# Swaps in a minibinder against a HicB-like antitoxin domain

The target is a HicB-like antitoxin domain-containing protein from Chloroflexota.

Target sequence: MGSVVAKRELVQRFEVVFEPDEDGGFHVYVPVLKGCHSWGATRAEARNQIREAIELWLETAREQGIPIPDRETVEVSSA

Starting binder: EKIFTFEVGGDKVQVIAPGEARVKNAYVRHFKLDGEVNITSLRFKSPKPLEEAARAVVEALKELEDPSDPRALLKAVRKR

All structures and binding outcomes here are computed predictions, untested by experiment.

## Round 1: G35->Y + R43->N + R71->K

Is this variant expected to keep, gain or lose binding?

It is likely to lose binding, and no reliable pose emerges. In the starting binder, R43 on strand 4 forms a salt bridge with target E45, and R71 on helix 2 forms one with target E19. Asparagine has no charge and lysine lacks arginine's flat tip, so either swap could matter, as could the added bulk at binder G35, which had no steady contact. The start remains the working design.

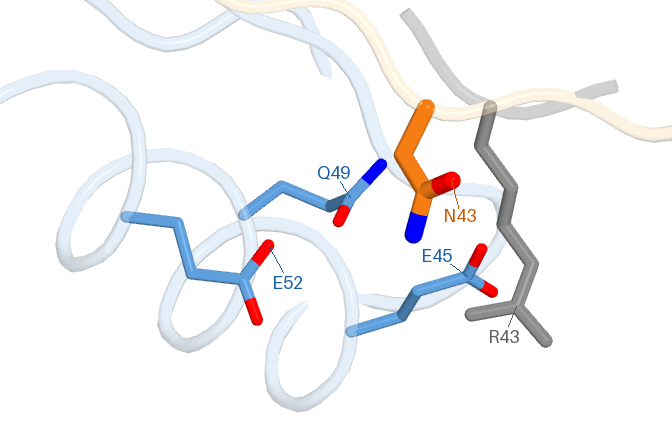
R43->N, overlaid on the earlier pose near target E45, Q49 and E52, with the old side chain gray, the new one orange and target residues blue. Throughout, dashed lines are the polar contacts of just the one model drawn; a bond that most other predictions lack is treated as absent in the text.

## Round 2: I39->F + R71->E

Is there any binding benefit from this pair?

None: it is a predicted liability, with no dependable pose, and is dropped. Binder I39 on strand 4 lies against target W57 and T60, where a ring may be too bulky. Glutamate at binder position 71 would also face the like charge of target E19.

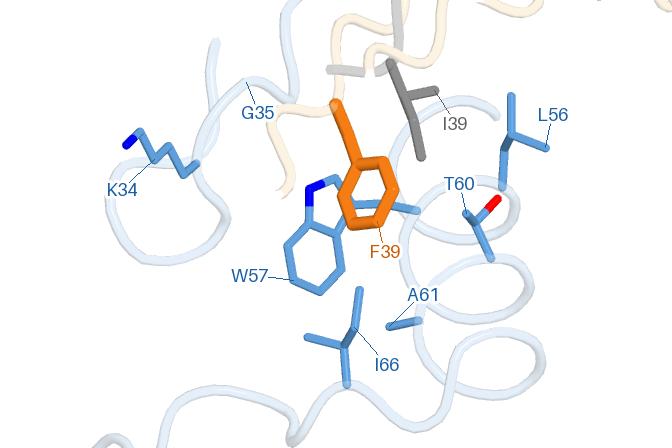
I39->F among target residues including L56, W57 and T60.

## Round 3: I39->V + S41->V + K79->S

Are these swaps expected to increase affinity?

Yes, an increase is expected, and this becomes the working design. Binder V39 packs against target L56 and W57 and makes backbone hydrogen bonds with target G35 and H37. Binder V41 keeps the serine's contacts with target H37 and A53, adding a backbone hydrogen bond to target S38 and packing against target E52. On strand 3, binder F31 now reaches target T60 and Q64.

Valine favors strands and may help the two backbones pair closely. Binder position 79 on helix 2 has no steady contact either way, but no swap is tested alone.

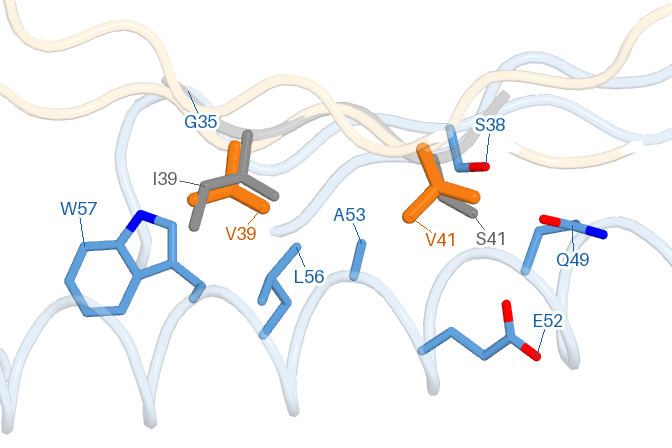
I39->V + S41->V near target G35, S38, E52, A53, L56 and W57.

## Round 4: E36->D + V41->S

Should we expect binding to hold, rise or fall?

It is likely to fall sharply, so the variant is set aside. On strand 4, the shorter D36 loses the glutamate's contact with target K34. Binder S41 gives up the valine's backbone hydrogen bonds and only grazes the target, and the pose shifts. A small polar side chain probably anchors this strand less well.

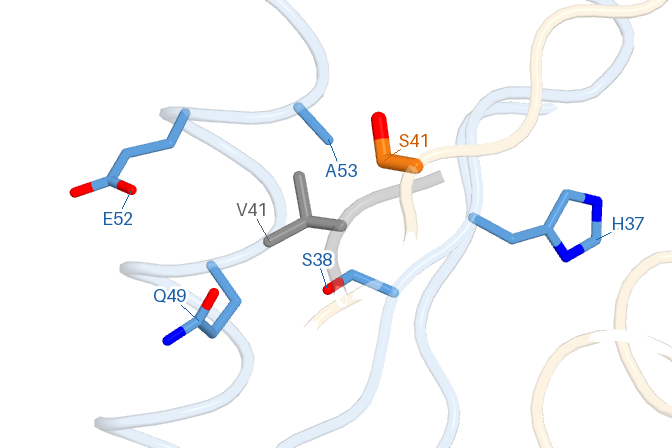
V41->S beside target H37, S38, E52 and A53.

## Round 5: R43->I + L74->V

Does binding benefit from these two swaps?

No, they are a severe predicted liability and are discarded. Binder I43 packs against target Q49, E52 and A53 but cannot keep the salt bridge to target E45. On helix 2, V74 adds target H27 and W39 to the leucine's partners, H37 and S38. The lost charge pair, or valine's poor fit to helices, may outweigh these new contacts.

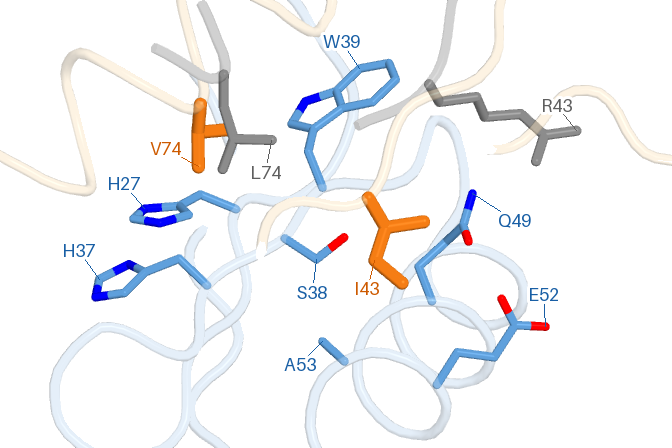
R43->I + L74->V with target H27, H37, W39, Q49 and E52.

## Round 6: Y27->T + L74->I

Is higher affinity expected from this combination?

No; a large decrease is expected, without a credible pose, and the working design stands. Binder Y27 on strand 3 hydrogen-bonds to target E52 and packs against target L56, a reach threonine lacks. Isoleucine, like valine, branches next to the backbone and may suit helix position 74 less well than leucine.

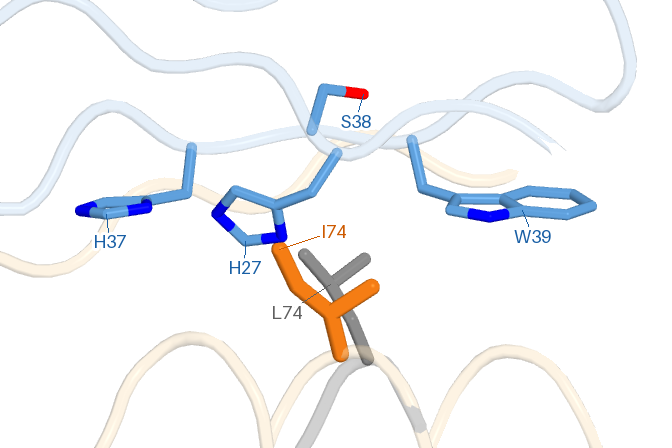
L74->I near target H27, H37, S38 and W39.

## Round 7: P18->Q + A21->G + E36->D

Is this trio likely to keep, gain or lose binding?

It is likely to lose binding and is not kept. Binder D36 forms a salt bridge with target K34, where the glutamate packed, while binder P70 loses touch with target G35. Neither binder loop position, 18 or 21, steadily contacts the target before or after. The contacts explain little, though a floppier loop is a possible cost.

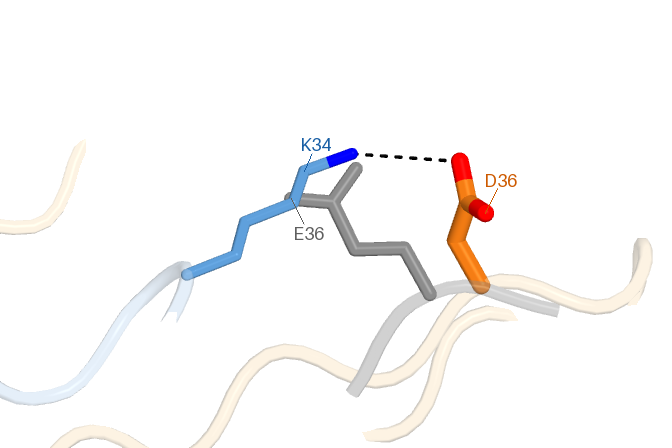
E36->D beside target K34.

## Round 8: V41->A + K75->Q

Is there a binding advantage here?

No, a heavy penalty is predicted, with no trustworthy pose, so both swaps are rejected. Alanine offers less surface than binder V41 to target E52 and A53. Neutral glutamine cannot make the salt bridges from K75, on binder helix 2, to target E22 and D23. Either loss could be responsible.

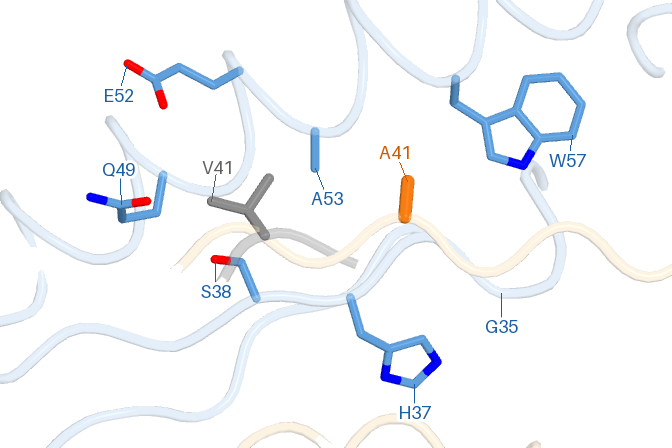
V41->A, overlaid on the earlier pose near target H37, S38, E52 and A53.

## Round 9: F31->M + R78->K

Should this pair raise affinity?

No; a steep drop is expected, no pose is convincing, and the pair is dropped. Flexible methionine replaces the binder ring that rests on target T60 and Q64. On binder helix 2, R78 pairs with target D21 and lies against target W39. Lysine keeps the charge but lacks the flat group that suits a tryptophan face.

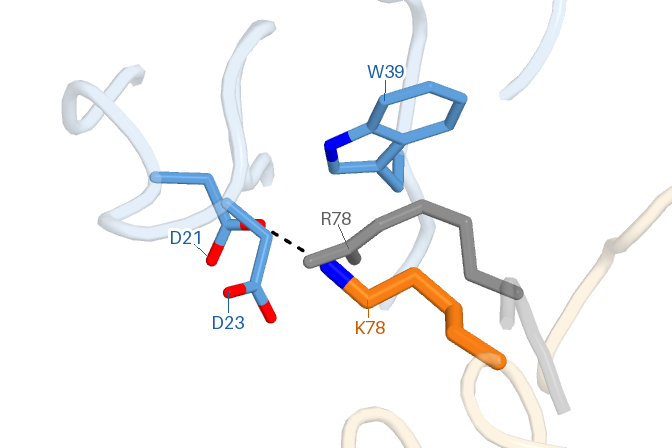
R78->K with target D21, D23 and W39.

## Round 10: F31->L + R71->G

Will predicted binding be kept, gained or lost?

Much of it is likely to be lost, with no reliable pose, and the working design is unchanged. Leucine is hydrophobic but may not cover target T60 and Q64 as a ring does. Glycine removes the side chain that meets target E19 and H27, and may also loosen binder helix 2.

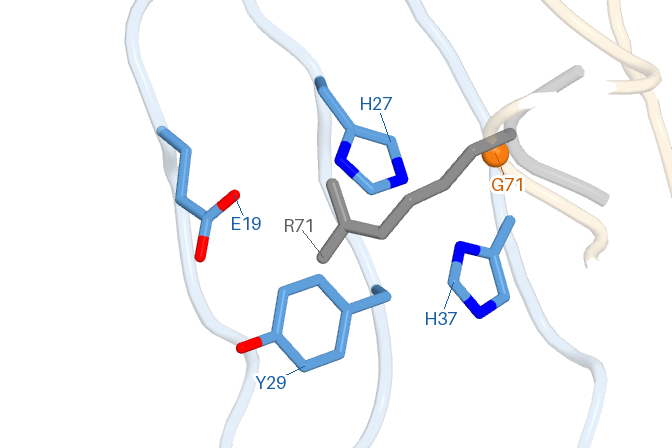
R71->G near target E19, H27, Y29 and H37.

## Round 11: K32->F + V37->I

Do these swaps bring any binding benefit?

Yes, a benefit is predicted, and both enter the working design. On binder strand 4, V37 touched only target I66, whereas I37 also reaches target W57 and T60. The extra carbon plausibly fills this largely hydrophobic patch better. Binder T40 also gains contact with target H37, though binder N38 and P70 leave target G35. Position 32 on binder strand 3 has no steady contact either way, but an indirect contribution remains possible.

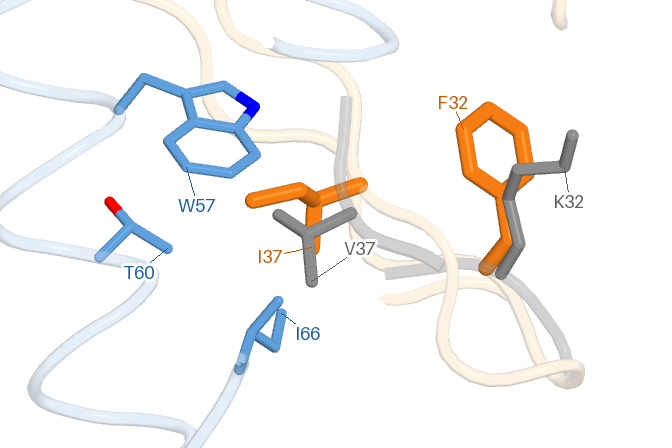
K32->F + V37->I with target W57, T60 and I66.

## Round 12: N25->L + T40->V

Is affinity expected to rise with this variant?

No; a large decrease is expected, and it is discarded. Binder N25 on strand 3 only brushed target Q49, and T40 on strand 4 packed against target H37; neither replacement holds a steady contact. The pose shifts, and binder R29 loses its salt bridge to target E63. Valine is about threonine's size, so the missing hydroxyl may matter, although the swap is not isolated.

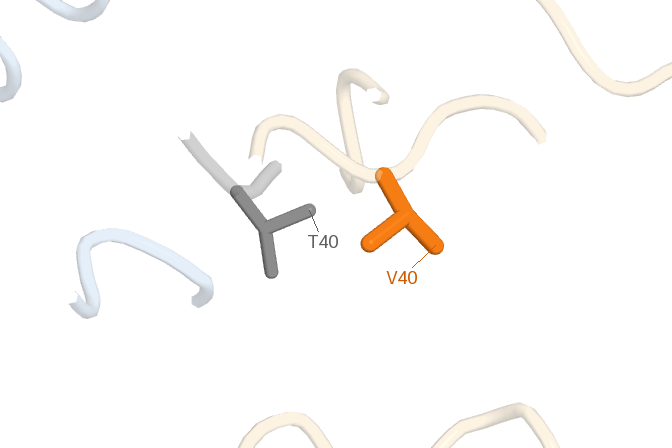
T40->V, with the old binder overlaid on the new pose and no target residue close enough to draw.

## Round 13: R22->G + Y27->L

Is binding likely to stay, strengthen or weaken?

It is predicted to weaken greatly, so the swaps are left behind. Binder L27 still packs against target E52 and L56 but has no hydroxyl for the hydrogen bond to E52. Binder I37 also loses target W57. Binder loop position 22 has no steady contact before or after, which points tentatively to the tyrosine.

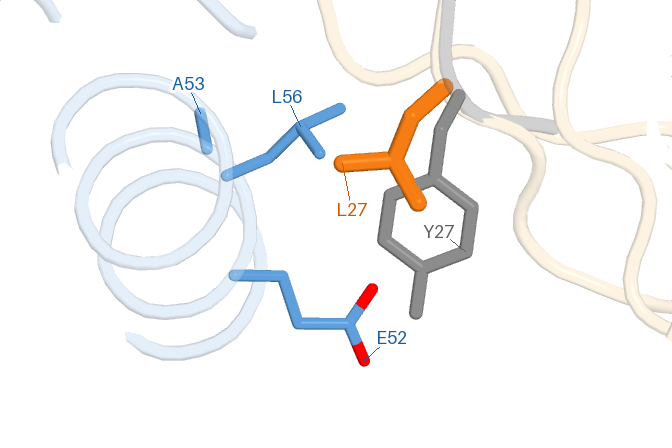
Y27->L beside target E52, A53 and L56.

## Round 14: Y27->L + E36->D

Is there any gain in binding from this pairing?

None: it is a major predicted liability and is not kept. Binder L27 retains only target L56, binder D36 loses the salt bridge to target K34, and binder I37 again leaves target W57. Both new side chains may simply be too short for their polar partners.

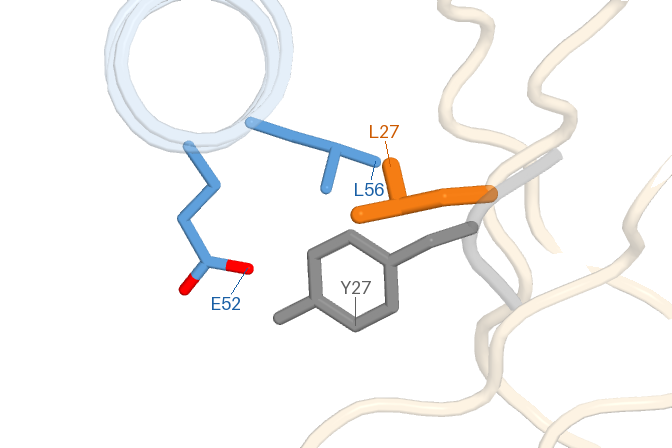
Y27->L near target E52 and L56.

## Round 15: P18->Q + Y27->L

Is an increase in affinity expected here?

No; a large decrease is expected, and the working design stays. Binder Q18 now skims target L56, while binder L27 holds L56 but loses target E52. Binder R43 forms a salt bridge with E52 instead, apparently without compensating, and binder F31 loses target Q64.

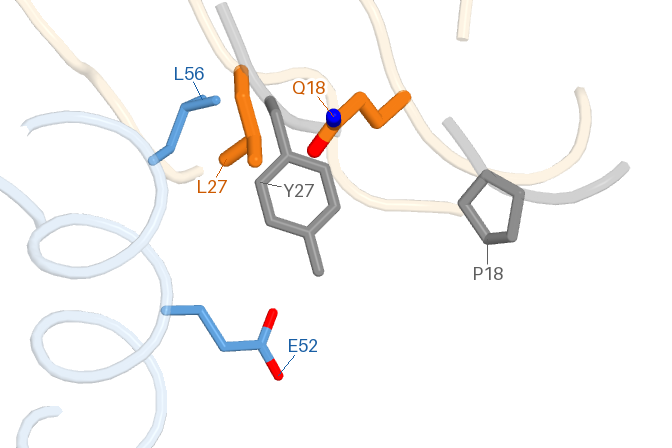
P18->Q + Y27->L with target E52 and L56.

## Round 16: N25->L + Y27->L + T40->V

Is this set expected to keep, gain or lose binding?

It is likely to lose a great deal and is rejected. Binder L25 and V40 make only glancing contacts, L27 again lacks the hydrogen bond to target E52, and binder R29 and F31 both lose interactions with target T60. Every variant with L27 fares much worse whatever accompanies it, suggesting that tyrosine's ring and hydroxyl are hard to replace.

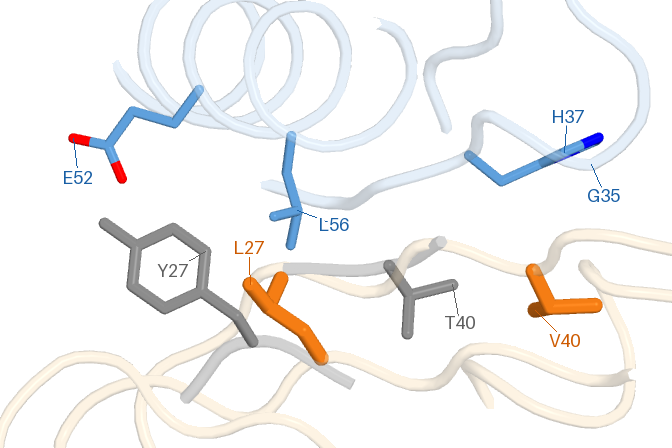
Y27->L + T40->V near target G35, H37, E52 and L56.

## The resulting design

The best design is the one from round 11, carrying K32->F + V37->I + I39->V + S41->V + K79->S. It is predicted to bind far better than the start, with a confidently modelled interface.

Final binder: EKIFTFEVGGDKVQVIAPGEARVKNAYVRHFFLDGEINVTVLRFKSPKPLEEAARAVVEALKELEDPSDPRALLKAVRSR

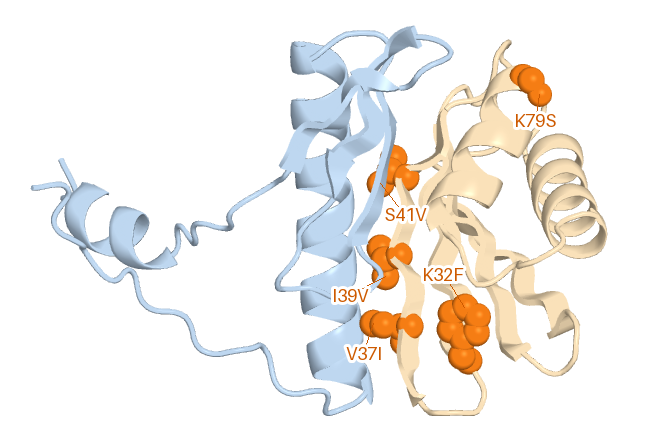
The whole final complex, with the target pale blue, the binder pale orange and side chains that differ from the start as orange spheres.

## What this target wants

The predictions favor a binder strand that pairs with the target backbone around G35 to S38 and presents compact, branched hydrophobic side chains to the target's helix. That means isoleucine at binder position 37 and valine at 39 and 41, together covering target A53, L56, W57 and T60. Along the same strand, they favor binder E36 for target K34, T40 for target H37 and R43 for target E45.

On the neighboring strand, they favor aromatic rings at binder 27 and 31, with the tyrosine hydroxyl reaching target E52, and binder R29 paired with target E63. On helix 2, they favor binder L74 against target H37 and S38, and R71, K75 and R78 facing the target's acidic E19, D23 and D21.

Because swaps came in groups, the cautions are inferences. The predictions argue against a ring at binder 39, a smaller residue at 41, branching next to the backbone at 74, and replacing the interface rings or charged side chains, even with close relatives.